The target is an EfeO-type cupredoxin-like domain-containing protein from Alteromonadales. The site is a patch of β-strands and adjoining loops where aromatic and acidic side chains lie close together.

Target sequence: MSRNRLALALCLACAPAIALETRSIVLKNHLFSPQSIVVPARQKIRLVIENQDPAAEEFDSFDLNREKVLFPGRKSVIYIGPLEPGEYSFFGEFSPNTARGVVIAREELHAP

Starting nanobody: QVQLVESGGGLVQAGDSLRLSCAASGRPSSKSLMGWFRQALGKEREFVAVINLSGDRTYYTDSVKGRFTISRDNAKNTVYLQMNSLKPEDTAVYYCARRDKPSGLHPGSPGAYDYWGQGTQVTVSS

Here is the predicted structure of the unmutated complex.
């Protein structure tokens, strides 16, 4: 009797880790890769950005209203959205002519 | 219809200050990004500064950092450019620009903006 209730609790504890969409971006040689990141519209997104350059950079975006220092050799997390469908530019403040990218928010068919 | 009208330009000496104003009229925007651009005779239009709706995020071209300050007064629907320590190379027509939604373009790109004023001349003599 009690073992079945514990099994239900363990199943519930596993569910939250799958809910949040995550995208990975690498900064290297003053370039973001990928430059174009497709995300589903209208939901919160977790961006993980790893700076593989030896110097600090700053992720900057007026479209996303976000700014974050990217320390050398480290991963940084930036949360964005929920976004309406569209394109949202970002750039590196210290390498603004090369470190550029875009987040593309698209409607997708979501099963209710 | 959105209209942007710049004012405050003129002829000044090197080292002087000027404050430009950009008054917006027409449809209000709760998400507007506002910028200043300039175009010197015989040159392409270049980015000067940008400010977000709340005024807490700004970005400047390198040649004006520390000398120019962009600000806005949302109650007056007006954006300002305070220009200190003016140099002859600051001589240009200054344009105000507005964008009401994300464009997917860098804010220094003229193509990122939907509305433009007619410009105000700033001339800095040495």
């Amino acid at each position: 009797m009690s073992r079945n209730r514990l099994a239900l609790a363990l199943c519930l504890a596993c569910a939250p880790a799958i809910a949040l969409e995550t995208r990975s971006i690498v900064l290297k040689n003053h370039l973001f890769s990928p430059q174009s990141i497709v995300v589903p519209a209208r939901q919160k997104i977790r961006l993980v950005i790893e700076n593989q350059d030896p110097a600090a950079e700053e992720f900057d975006s007026f479209d996303l209203n976000r700014e974050k220092v990217l320390f050398p050799g480290r991963k940084s997390v930036i949360y964005i959205g929920p976004l309406e469908p569209g394109e949202y530019s970002f750039f590196g403040e210290f390498s603004p002519n090369t470190a550029r990218g875009v987040v593309i928010a698209r409607e997708e068919l979501h099963a209710p | 219809q959105v209209q942007l009208v710049e004012s405050g330009g003129g002829l000044v000496q090197a080292g002087d200050s000027l404050r430009l104003s950009c008054a917006a009229s027409g449809r209000p925007s709760s998400k507007s990004l506002m910028g200043w651009f300039r175009q010197a005779l015989g040159k392409e239009r270049e980015f000067v500064a940008v400010i977000n709706l709340s005024g807490d995020r700004t970005y400047y071209t390198d040649s004006v950092k520390g000398r120019f300050t962009i600000s806005r007064d949302n109650a007056k629907n007006t954006v300002y450019l305070q220009m200190n320590s003016l140099k002859p190379e600051d001589t240009a027509v200054y344009y105000c620009a507005r964008r009401d939604k994300p464009s997917g373009l860098h804010p220094g790109s003229p193509g990122a903006y939907d509305y433009w004023g007619q410009g105000t001349q700033v001339t800095v003599s040495s």

All structures and binding outcomes here are computed predictions, not measurements. Numbering runs sequentially along each chain and follows no antibody scheme.

At the start, the binder's L33, V50, R57, Y59 and P107 surround target F62. Binder R57 also pairs with target D60 and E67, and R99 with target D63, while the CDR3 backbone runs alongside target E87 and S89. Each step makes substitutions in the best design so far, called the reference.

## Step 1: R57Q/Y59R

R57Q/Y59R, in CDR2, is predicted to impair binding severely. Q57 lacks the charge that pairs with target D60 and E67, and R59 replaces a ring lying against target F62 and F91. The variant cannot be placed reliably, suggesting that an arginine two positions along does not compensate.

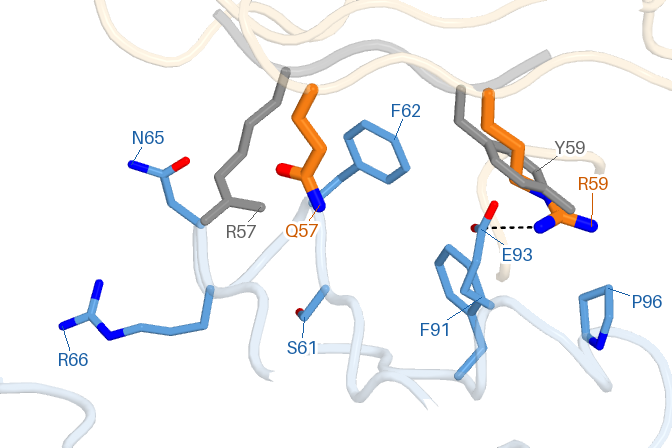
R57Q/Y59R near target F62, R66 and F91, with old side chains gray, new ones orange and target residues blue. Each close-up shows one of several predicted models, with close polar atoms joined by dashes; the text goes by what most predictions agree on, which may be fewer bonds.

## Step 2: G104Y/P107Y

With G104Y/P107Y in CDR3, predicted binding is greatly reduced. In the reference, the G104 backbone hydrogen-bonds to target D63 and E87, and P107 rests on target F62 and F91. Two bulky rings may crowd this closely fitted loop, but no dependable pose emerges to confirm that.

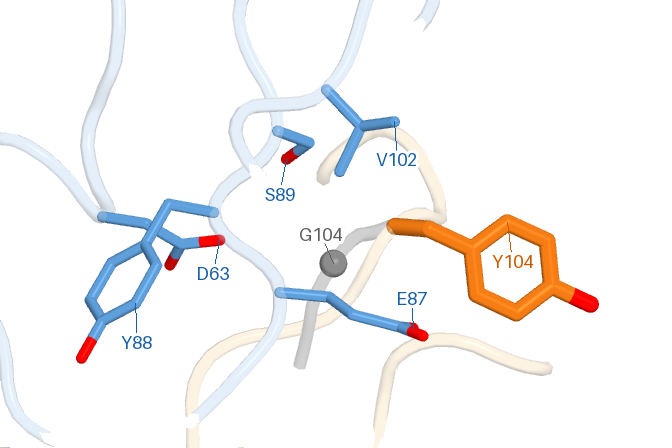
G104Y beside target D63, E87 and S89.

## Step 3: N52L/R99T

N52L/R99T leaves predicted binding essentially unchanged, so the reference stays. In CDR2, L52 packs against target F62, which the asparagine only grazes. T99 gives up the salt bridge to target D63, although the binder's S103 backbone picks up a hydrogen bond to that residue. Gains and losses may cancel.

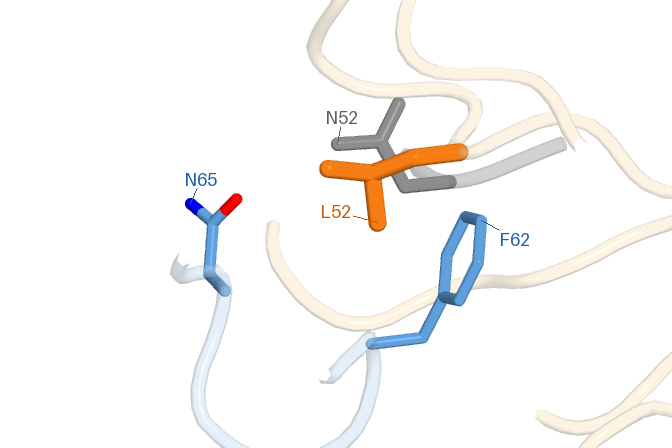
N52L next to target F62 and N65.

## Step 4: Y59F/R99K

Y59F/R99K is predicted to improve binding and becomes the reference. F59 keeps target F62 and F91 and now also reaches E93 and P96, while K99 preserves the salt bridge to target D63. Removing the hydroxyl plausibly lets the ring settle more snugly, though neither substitution is tested alone.

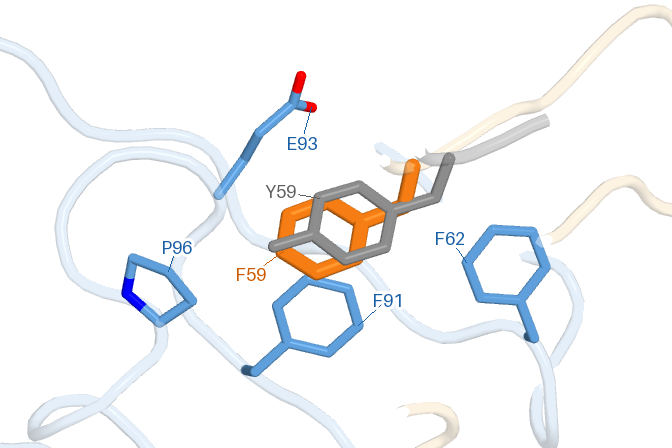
Y59F among target F62, F91, E93 and P96.

## Step 5: L33M/F59L

The L33M/F59L variant is expected to be a much weaker binder. M33, in CDR1, touches target F62 as the leucine does. L59, however, keeps only F62, losing target F91, E93 and P96, and binder R57 loses a hydrogen bond to the backbone of target R66. Leucine seems too small to span this patch.

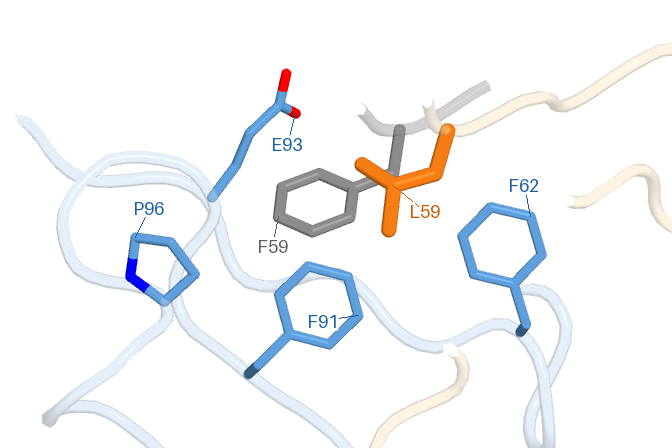
F59L facing target F62, F91, E93 and P96.

## Step 6: F59K/L105M

Predicted binding is reduced by F59K/L105M. K59 forms salt bridges with target D60, E67 and E93 and still touches F62, but leaves F91 and P96. In CDR3, M105 keeps the backbone bond to target S89, while G104 loses its bond to target D63. The new ion pairs, which carry a desolvation cost, apparently do not repay these losses.

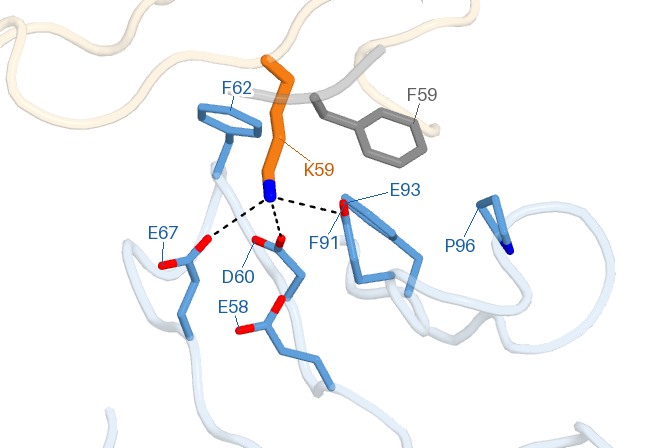
F59K with target D60, F62, E67 and E93.

## Step 7: K99R/P107Y

K99R/P107Y is far inferior by the computed score. R99 still pairs with target D63, and Y107 still meets target F62 and F91, but their neighbours shift. Binder H106 trades packing on target F91 for a hydrogen bond to the P96 backbone, F59 loses target P96, and R57 loses its bond to target R66. Since the starting design accommodates R99, the bulky tyrosine is the likelier cause.

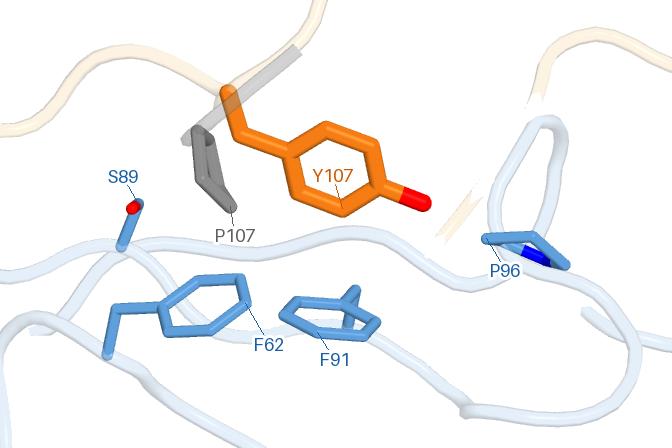
P107Y against target F62, F91 and P96.

## Step 8: G104A/G111P

With G104A/G111P, both in CDR3, predicted binding is improved, and the pair is carried forward. A104 packs against target E87 in place of glycine's backbone bonds to D63 and E87, and the neighbouring S103 backbone now bonds to target D63 and S89. Position 111 makes no lasting contact before or after. Replacing two glycines may steady the loop, but their contributions cannot be separated.

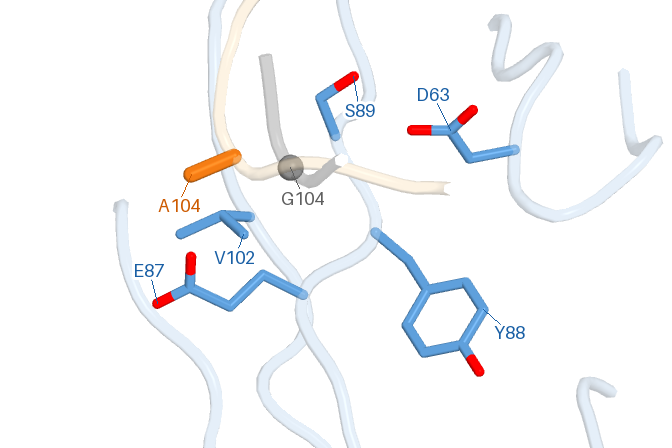
G104A alongside target D63, E87 and S89.

## Step 9: R57P/F59L

R57P/F59L sharply reduces predicted binding, and the variant has no trustworthy pose. In the reference, R57 pairs with target D60 and E67, bonds to the S61 and R66 backbones and leans on F62. Proline cannot supply those polar interactions and may distort CDR2, while L59 again removes the aromatic ring.

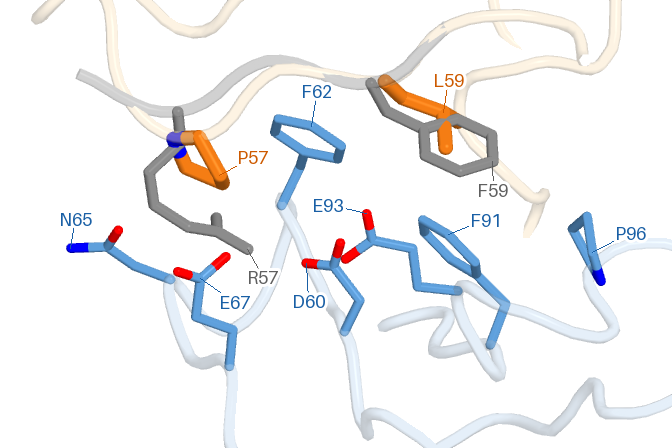
R57P/F59L laid onto the reference pose, near target D60, F62, E67 and F91.

## Step 10: S103T/H106Y

S103T/H106Y is expected to give a stronger binder and becomes the new reference. T103 keeps serine's backbone bonds to target D63, E87 and S89. Y106 retains histidine's packing on target F91 and R100 and adds P96, while binder A104 gains target V102. The larger ring may cover the surface better, and β-branched threonine may favor an extended backbone. Either or both could account for the gain.

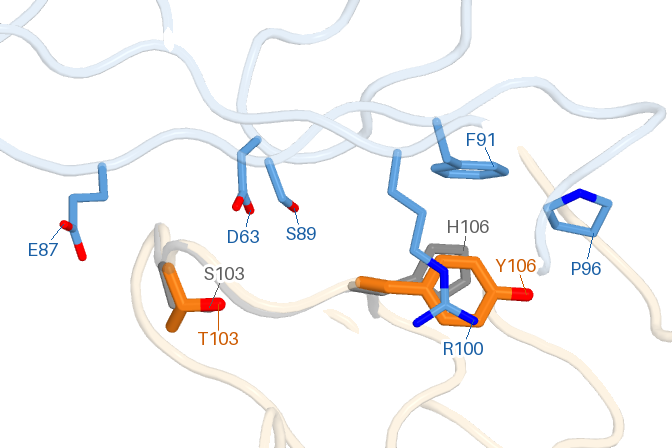
S103T/H106Y with target D63, E87, S89, F91, P96 and R100.

## Step 11: T58W/T103Y

A large drop in predicted binding follows T58W/T103Y. Position 58, in CDR2, only brushes target F62 with either side chain, and Y103 keeps threonine's backbone bonds. Elsewhere, binder N52 loses its packing on target F62, and A104 loses target V102. The big rings may nudge both loops, but the contacts hardly explain so large an effect.

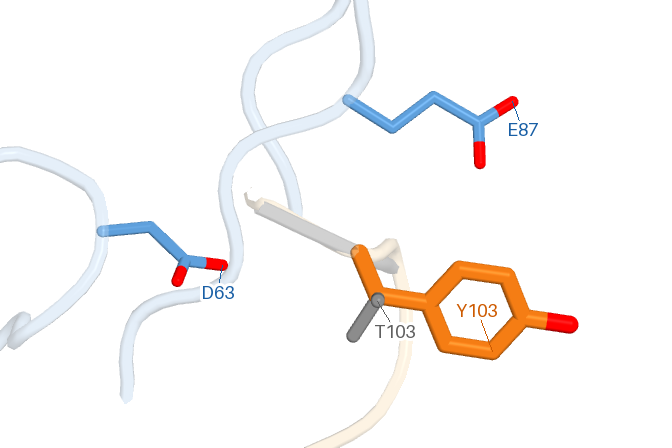
T103Y near target D63 and E87.

## Step 12: F59Y/Y106H

The double reversion F59Y/Y106H is predicted to impair binding greatly. Each ring loses target P96 while keeping its other partners. This suggests that reaching P96 from CDR2 and CDR3 matters, in agreement with steps 4 and 10, although each position's share is unresolved.

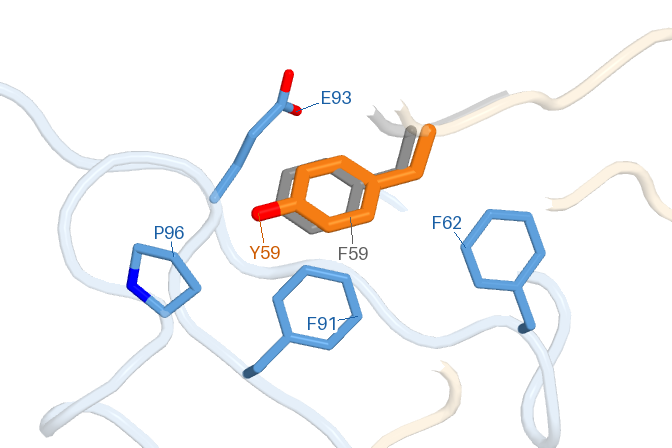
F59Y beside target F62, F91, E93 and P96.

## Step 13: T58K/P107T

Predicted binding is about the same with T58K/P107T, which is not adopted. K58 remains at the fringe of target F62. T107 holds F62 but lets go of target F91, and binder A104 loses target V102. Proline therefore seems replaceable at 107, at least by a similarly compact residue in this pairing.

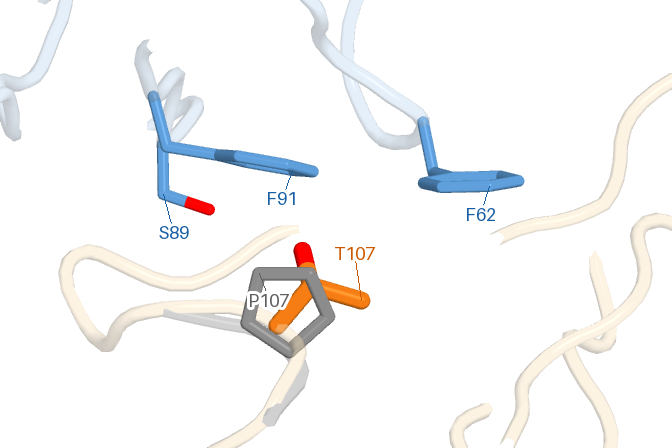
P107T next to target F62, S89 and F91.

## Step 14: L33Q/P102A

L33Q/P102A is inferior to the reference by the computed score. Q33 still touches target F62, and A102 keeps proline's contacts with target D63 and Y88. Binder R57, however, shifts its packing from target F62 to E67. A polar amide may suit the F62 ring less well, or alanine may loosen CDR3.

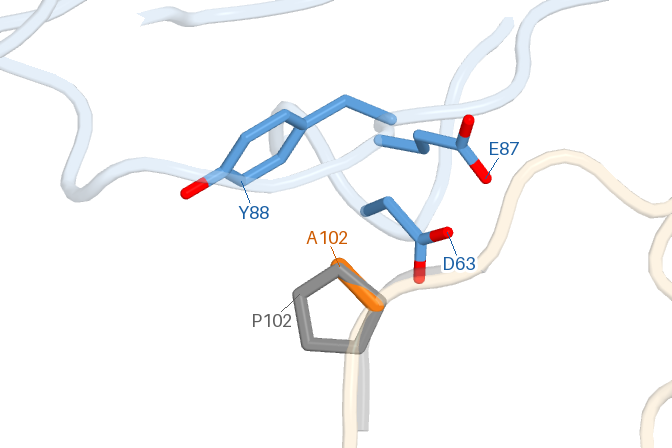
P102A against target D63, E87 and Y88.

## Step 15: R57Y/Y106F

R57Y/Y106F is expected to be a far weaker binder. Y57 hydrogen-bonds to target D60 and the S61 backbone and packs broadly, but the salt bridges to D60 and E67 and the bond to R66 are gone. F106 keeps target F91, P96 and R100. The missing positive charge is thus the more likely explanation.

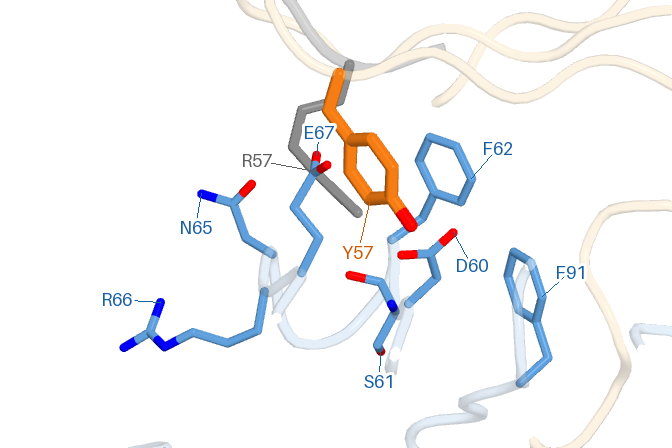
R57Y among target D60, S61, F62 and E67.

## Step 16: F59Y/A104G

F59Y/A104G reduces predicted binding. Y59 again falls short of target P96. G104 gives up packing on target E87 and V102 and recovers its backbone bonds to D63 and E87, while binder T103 loses its bonds to target D63, E87 and S89. This mirrors step 8 and suggests that alanine helps set how the loop aligns with the target strand.

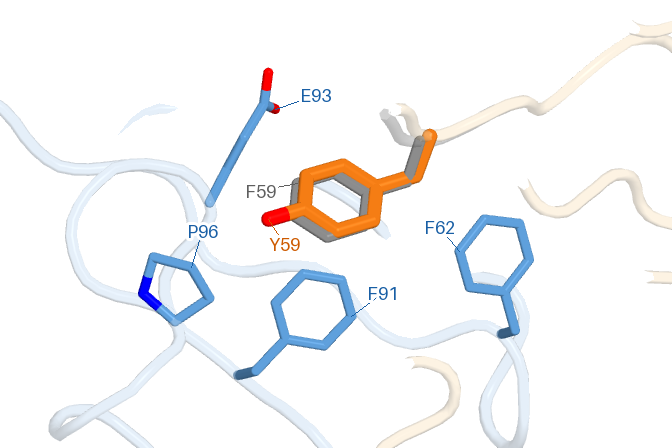
F59Y facing target F62, F91, E93 and P96.

## Step 17: R57N/P107N

R57N/P107N is predicted to impair binding heavily, and no convincing pose is found. Asparagine is neutral and probably too short to replace R57 between target D60 and E67. At 107 it puts a polar amide where proline meets target F62 and F91.

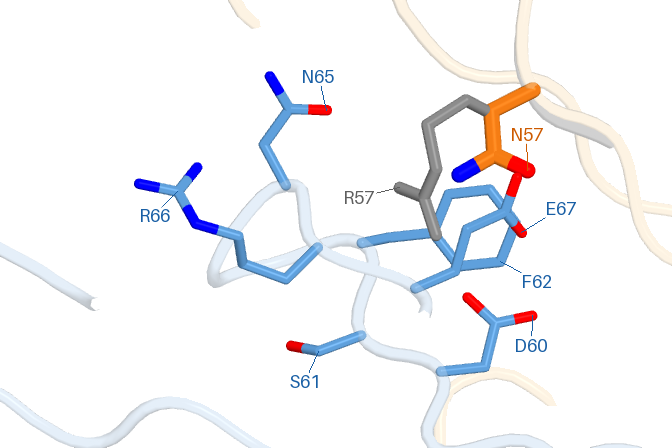
R57N laid onto the reference pose, near target D60, S61, R66 and E67.

## The final design and what the target wants

The best design is the reference from step 10, carrying Y59F/R99K/S103T/G104A/H106Y/G111P. Its predicted binding is greatly improved over the start, and its interface is modelled with confidence.

Final sequence: QVQLVESGGGLVQAGDSLRLSCAASGRPSSKSLMGWFRQALGKEREFVAVINLSGDRTFYTDSVKGRFTISRDNAKNTVYLQMNSLKPEDTAVYYCARKDKPTALYPGSPPAYDYWGQGTQVTVSS

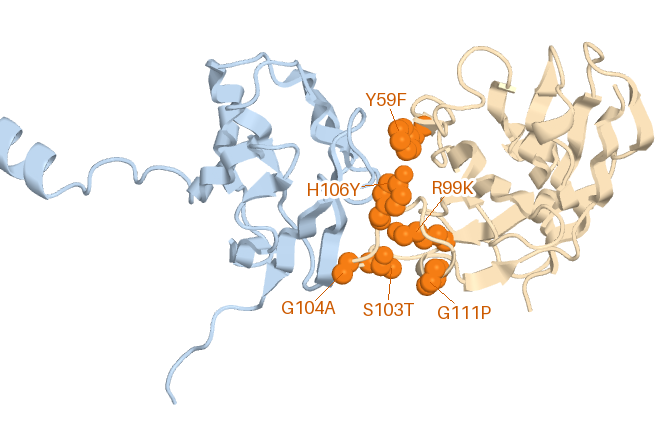
The final complex, with the target pale blue, the binder pale orange and side chains that differ from the start as orange spheres.

The predictions favor a largely nonpolar cradle for target F62, including binder L33, V50, F59 and a compact residue at 107. Phenylalanine at 59 and tyrosine at 106 extend that surface over target F91 and P96. Positive charges flank it, with arginine at 57 for target D60 and E67, and lysine or arginine at 99 for D63. Arginine 57 looks the more important, since every variant lacking it fares far worse, though always alongside a second substitution.

In CDR3, the predictions favor P102, T103 and A104, compact residues that, with L105, lay the backbone along target E87 to S89. They disfavor designs that put bulky rings at 58, 103, 104 or 107, replace the ring at 59 with leucine or lysine, or neutralize 57.